# Mutations in a minibinder directed at a Palleronia Hpt domain

Target, an Hpt domain protein from Palleronia: MIDDTPLIDMQRLAEMRDDFGAEILPELHALFVSEAAVLVERIGAEDGADLVPLVHTLKGSAQTMGMARLVLVCKQAETALHEGRKTDPAMIAHLVEQSADAFAGECGCQIRNSDKIGSAVMSR

Starting minibinder, 88 residues: QLLREIERSVRLFERIVERLAKNRFDEEIQEKMVERFIESLRELDEEDIEEAEEAFAEFVAELLPDADDDDVQILVSIFRMGVFRARQ

Computed backbone of the complex, before any changes:
Amino acid sequence: MIDDTPLIDMQRLAEMRDDFGAEILPELHALFVSEAAVLVERIGAEDGADLVPLVHTLKGSAQTMGMARLVLVCKQAETALHEGRKTDPAMIAHLVEQSADAFAGECGCQIRNSDKIGSAVMSR
Amino acid sequence: QLLREIERSVRLFERIVERLAKNRFDEEIQEKMVERFIESLRELDEEDIEEAEEAFAEFVAELLPDADDDDVQILVSIFRMGVFRARQ
Repeated sequence: MIDDTPLIDMQRLAEMRDDFGAEILPELHALFVSEAAVLVERIGAEDGADLVPLVHTLKGSAQTMGMARLVLVCKQAETALHEGRKTDPAMIAHLVEQSADAFAGECGCQIRNSDKIGSAVMSR
Repeated sequence: QLLREIERSVRLFERIVERLAKNRFDEEIQEKMVERFIESLRELDEEDIEEAEEAFAEFVAELLPDADDDDVQILVSIFRMGVFRARQ
């Protein structure tokens, strides 16, 4: 099920860190965000067969980034479009935002400091 | 600055090409891919990014006819994203 698929494939992300170094990941994130914003806007504005190349492009970018749930949703959207069925542009846009945020959180730009005192206080 | 953005994009692309090269193609093919990427960035023509992407995909298919489809898609995606970014 889509909800059971992680936003980020952590094995893929670990491979990218090993191959390219962790410092390259923020640059990949910036490239993805720049393109994905335009793709999402066009997906929201286009209709029918004109969506196929946009969704295909988004799928390719998501695969590159290890955004496993977004890849799955794009594959399902491609199938629906080829069968003449509708997609949900708002759901795709939301998932792109979620995936980009998850990637940013994993790329080490804002490594969470361990503040266990604060966490314990927030527990009842 | 545009020149620094081009340099960053080229370094990123070189890294990806090097990863995909693992025992699959030699250093000359890697250089040709990087030079083609640099050429596309320098032209910064307002012509269609989809045309540039398509031409690059054909270039890769001729250079690496046996490459895995997923690896080709990564190369093409990084190329497209890099060209897109440089035009911003």

The target site was largely helical, with hydrophobic residues (Phe20, Leu28, Leu31), acidic residues (Asp19, Glu35) and a small, mostly polar patch (Thr57, Ser61, Thr64). The binder faced it with helices 1 and 4. All structures, and all gains, losses and ties, were computed rather than measured.

Mutations refer to the binder. Each variant was made from, and compared with, the incumbent, the best design so far.

## Helix 1 and the middle of helix 4

R19A/M81Q replaced Arg19 (helix 1), which touched target Phe20 and formed a salt bridge with Asp19 near the like-charged Arg12, and Met81 (helix 4), which lay against target Leu31 and Glu35. Built from the starting design, this variant was predicted to be the weaker binder. It had no reliable pose, and neither mutation could be blamed individually.

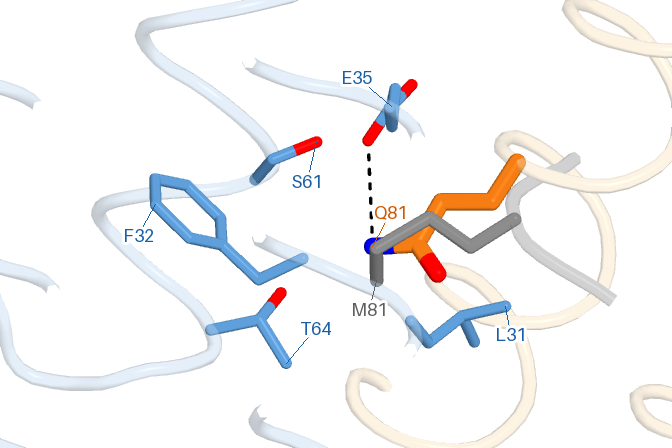
M81Q near target Leu31, Phe32 and Glu35, with the old side chain gray, the new one orange and target residues blue. Throughout, dashed lines are the polar contacts of just the one model drawn; some don't hold up in repeat predictions, and the text doesn't count them.

R19N changed the same arginine alone and was computed to be neutral for binding. Asn19 still touched target Phe20, and binder Leu12 reached target Glu27. Losing the salt bridge may have been offset by relief of repulsion from target Arg12.

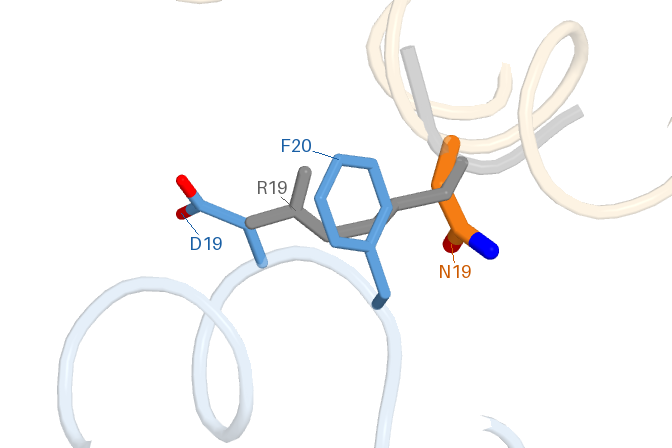
R19N beside target Asp19 and Phe20, with the old binder superposed on the new pose.

I16R put a charge in helix 1 where isoleucine had rested on target Phe20. Predicted affinity was greatly diminished. No dependable pose emerged, but burying a charge at a hydrophobic contact was a plausible cause.

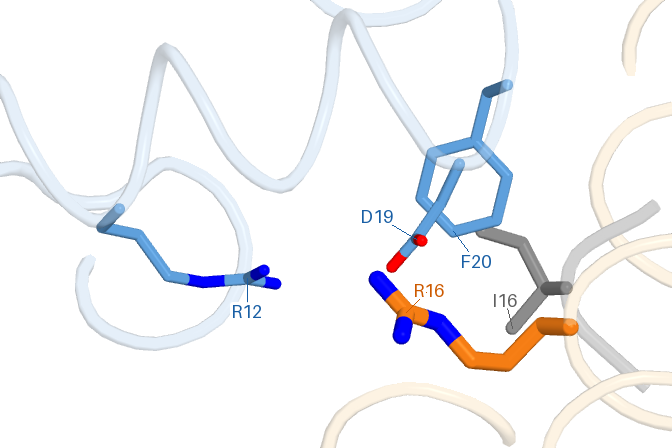
I16R near target Arg12, Asp19 and Phe20, with the variant superposed on the earlier design's pose.

R8Q altered a helix 1 arginine that only grazed target Glu27. This variant was modelled as an equally effective binder. Gln8 remained just as peripheral, suggesting that the charge contributed little.

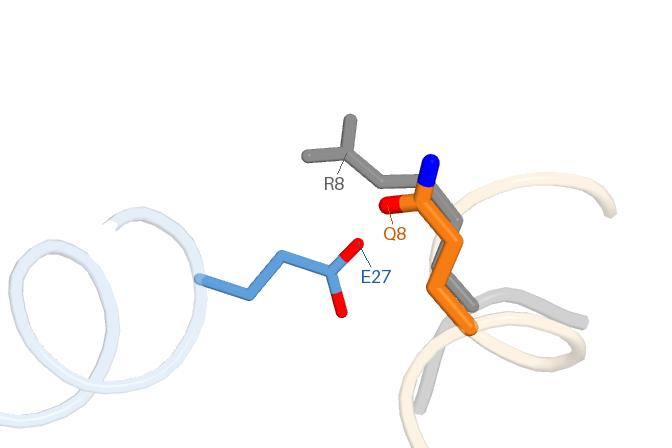
R8Q beside target Glu27.

N23K/S77V changed loop residue Asn23, which had no stable target contact, and Ser77 (helix 4), which skimmed target Gly60, Ser61 and Thr64. With both adopted, the target was expected to be held about as tightly. Lys23 formed a salt bridge with target Asp19, and Val77 met Thr64. Binder Met81 shifted from target Glu35 to Ser61 and binder Ile74 left Thr64, so gains and losses may have cancelled.

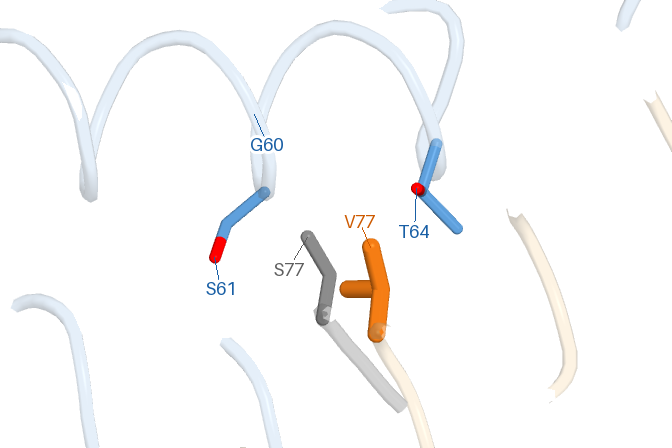
S77V near target Gly60, Ser61 and Thr64.

R80V/M81Y replaced Met81 and its neighbour Arg80, which formed a salt bridge with target Glu35, hydrogen-bonded to Ser61 and touched Thr57. The variant was predicted to bind far worse. Its pose was uncertain, although valine could supply neither polar interaction.

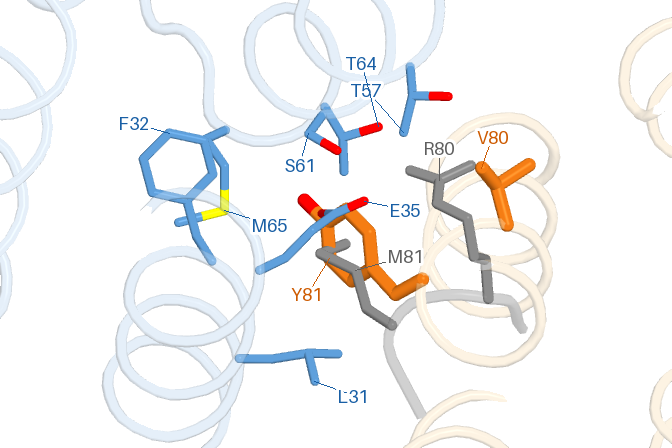
R80V/M81Y near target Leu31, Glu35, Thr57 and Ser61.

M81Y alone placed an aromatic ring where methionine had met target Leu31 and Glu35. It was the weaker binder by prediction, again without a trustworthy pose. Tyrosine was perhaps too bulky and rigid here, and the larger loss in the preceding variant suggested that Arg80 also mattered.

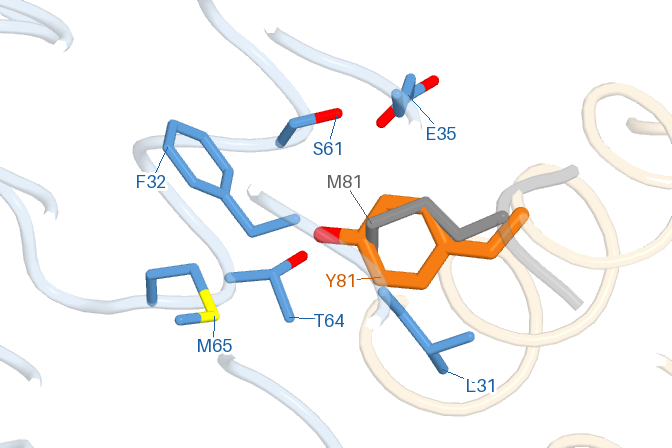
M81Y near target Leu31, Phe32 and Glu35.

L12I exchanged a helix 1 leucine lying on target Leu28 for its isomer. The change was neutral for modelled binding. Ile12 touched target Ile24, Glu27 and Leu31 instead, while binder Ile74 lost Thr64 and Met81 lost Glu35. Either aliphatic shape appeared acceptable.

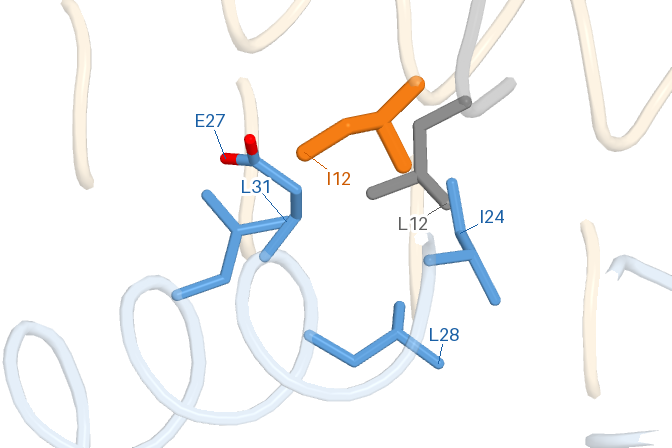
L12I among target Ile24, Glu27, Leu28 and Leu31.

R15E reversed the charge of a helix 1 residue that touched target Phe20 and hydrogen-bonded to the Asp19 backbone. Predicted affinity improved, and R15E became the incumbent. Glu15 lay against target Ile24, binder Arg19 hydrogen-bonded to the Phe20 backbone, and binder Leu12 reached Glu27, while Ile74 left Thr64. Charge attraction was an unlikely explanation at this acidic site; helix 1 may instead have settled more favorably.

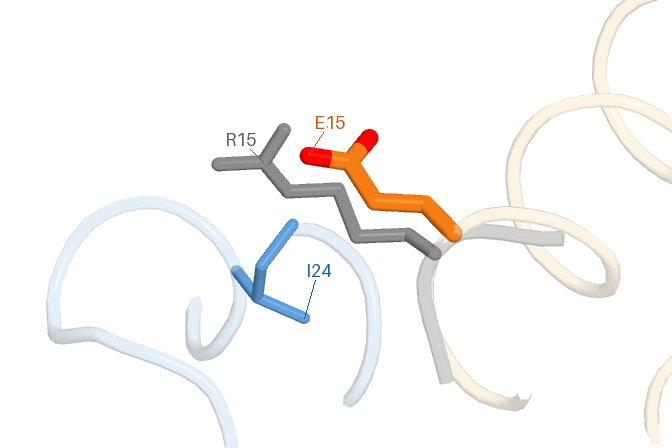
R15E beside target Ile24, with the old binder superposed on the new pose.

L20H/M81I changed Leu20 (helix 1), which contacted target Phe20, and Met81, now against target Leu31, Phe32 and Glu35. Relative to the incumbent, this was a far weaker binder in the model and could not be placed with confidence. Either histidine's polarity or isoleucine's branching might have disrupted the packing.

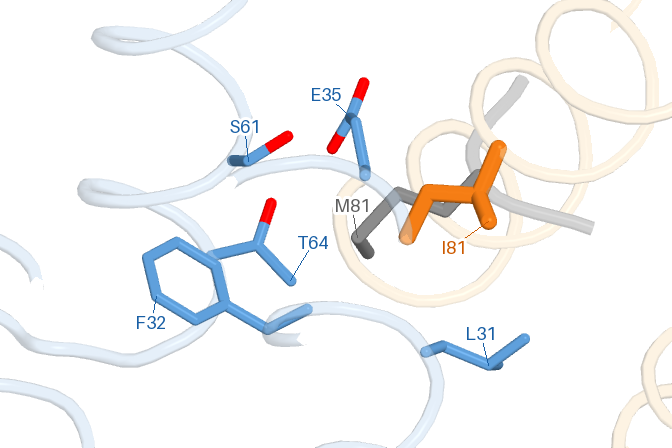
M81I near target Leu31, Phe32 and Glu35.

M81L made a conservative substitution at that same contact with Leu31, Phe32 and Glu35. With it, the target was expected to be held much more weakly. Leu81 kept target Leu31 and Glu35 but not Phe32, and binder Leu12 lost Leu31. Together with the other replacements, this suggested a need for methionine's long, flexible, unbranched side chain.

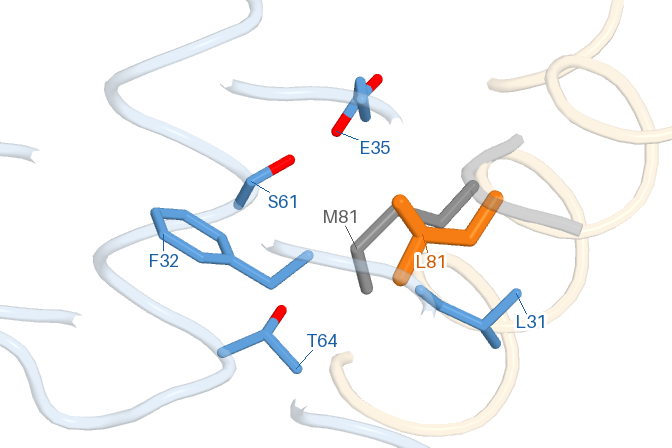
M81L near target Leu31, Phe32 and Glu35.

## Along helix 4

A67L/I74N changed Ala67, a loop residue with no persistent target contact, and Ile74 (helix 4), then against target Phe20. The pair was predicted to bind far better and became the incumbent. Leu67 stayed clear of the target, whereas Asn74 packed against and hydrogen-bonded to target Thr64. Binder Gln73 bonded to the Gly60 backbone, Arg24 formed a salt bridge with Asp19, and Ile78 met Thr64 as Ser77 lost its packing there. Better polar pairing was a likely reason, but neither mutation was tested alone.

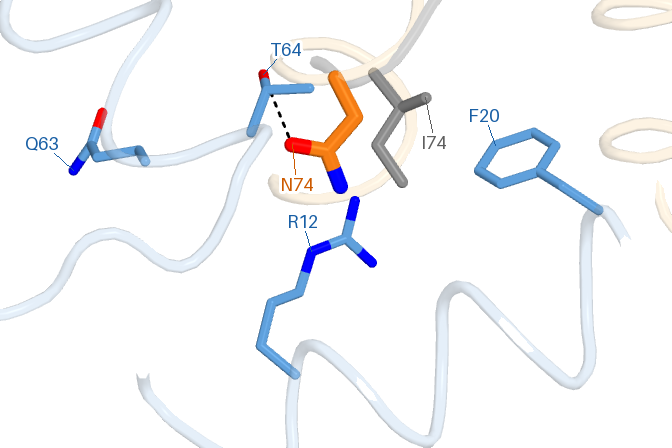
I74N near target Phe20, Gln63 and Thr64.

S77D/R85Q replaced Ser77, now hydrogen-bonded to target Thr64, and Arg85, which lay on target Leu31 at the end of helix 4. The resulting variant was computed to be the weaker binder. Asp77 kept the hydrogen bond and touched target Gly60, and Gln85 touched Leu31 and Ser34. However, binder Gln73 lost its bond to Gly60, and binder Glu15 approached target Glu23. A more negative binder may have suited the acidic surface poorly.

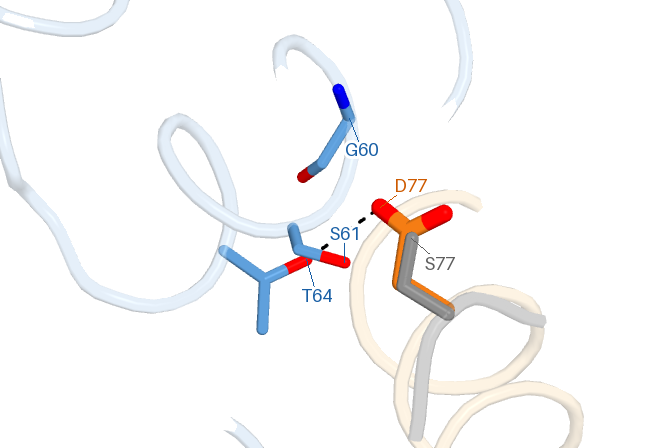
S77D near target Gly60, Ser61 and Thr64.

R80Y/G82Y replaced Arg80, the partner of target Glu35, Thr57 and Ser61, and Gly82 (helix 4), which only brushed target Leu31. The change severely hurt predicted binding. Tyr80 scarcely reached Glu35, while Tyr82 lay on Leu31 and hydrogen-bonded to target Glu27. Binder Met81 gained Ser61 and Met65, and Arg85 paired with Glu27, but Leu12 lost Glu27 and Leu31, and Ile16 lost Leu28. Loss of the arginine, displacement of helix 1, or both could have been responsible.

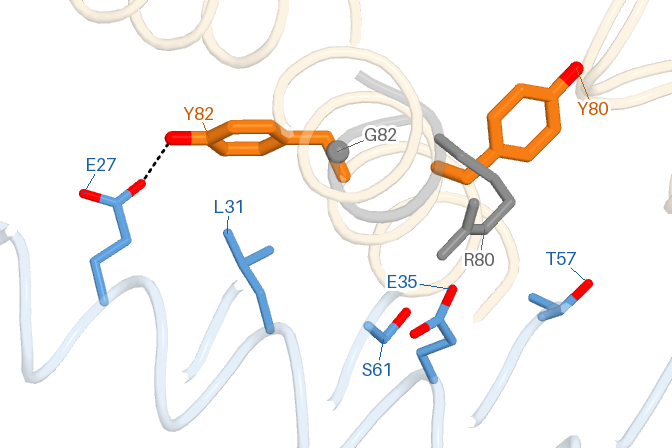
R80Y/G82Y near target Glu27, Leu31, Glu35, Thr57 and Ser61.

R85M removed the charge from the residue lying on target Leu31. Modelled affinity fell sharply. Met85 touched Leu31 and Ser34, but the distant links from binder Arg24 to target Asp19 and from Gln73 to Gly60 disappeared. Local contacts did not explain the loss; as with glutamine here, removing positive charge may have contributed.

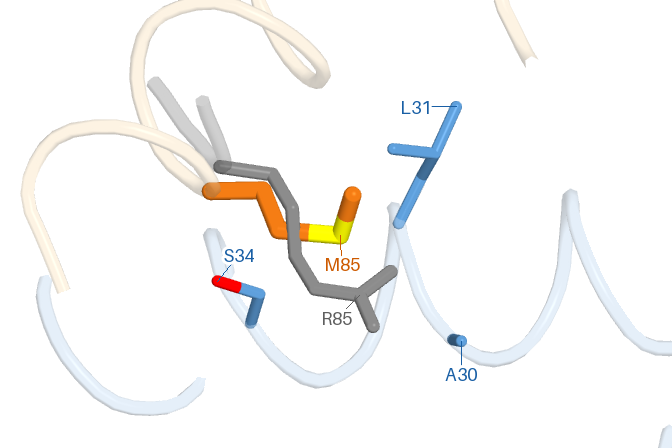
R85M near target Ala30, Leu31 and Ser34.

G82S added a small side chain to the glycine at the edge of target Leu31. This variant was predicted to be a stronger binder and became the incumbent. Ser82 also made only marginal contact with Leu31, so contacts did not account for the gain. Serine may have stiffened helix 4 without tyrosine's bulk.

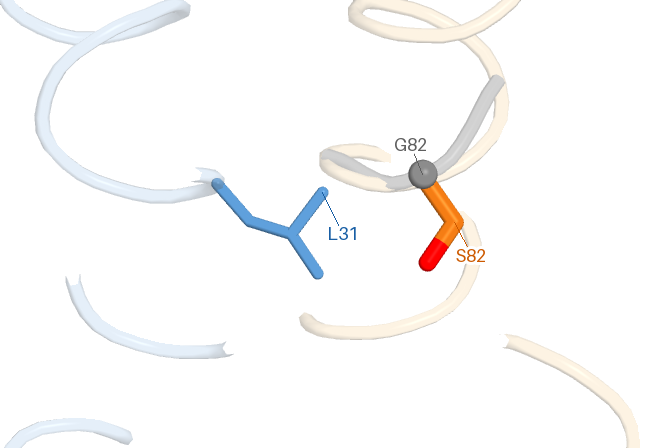
G82S beside target Leu31.

## The assembled interface

The best design, R15E/A67L/I74N/G82S, had a confidently modelled interface and was predicted to bind far better than the starting design.

Final sequence: QLLREIERSVRLFEEIVERLAKNRFDEEIQEKMVERFIESLRELDEEDIEEAEEAFAEFVAELLPDLDDDDVQNLVSIFRMSVFRARQ

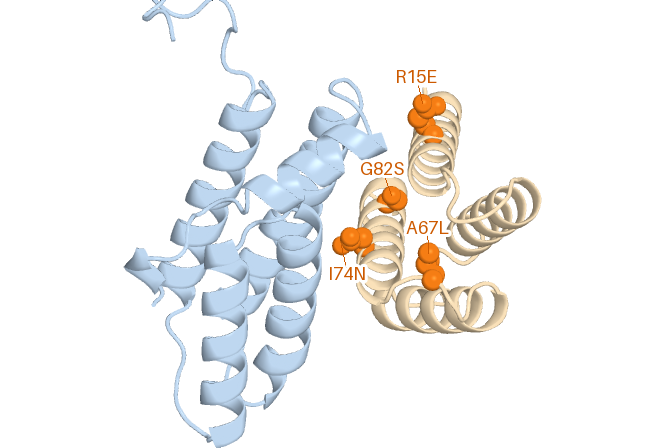
The final complex, with the target pale blue, the binder pale orange and side chains that differ from the start as orange spheres.

For this target, the predictions favored a hydrophobic core with polar anchors. Binder Ile16 and Leu20 covered target Phe20, Met81 fitted against Leu31 and Phe32, and Phe84, never varied, lay by Val38. Arg80 paired with target Glu35 and Ser61, loop Arg24 paired with Asp19, and Arg85 was best retained over Leu31. Neutral hydrogen-bonding residues at binder positions 73, 74 and 77 suited target Gly60 and Thr64, although Asn74 was only assessed alongside Leu67. Glutamate was preferred to arginine at 15, and serine to glycine at 82, while positions 8, 12 and 19 tolerated some change.

The predictions argued against a positive charge at 16, branched or aromatic replacements for Met81, and removal of Arg85. Losing Arg80, or introducing histidine at 20, aspartate at 77 or tyrosine at 82, also looked unfavorable, but only on evidence from paired mutations.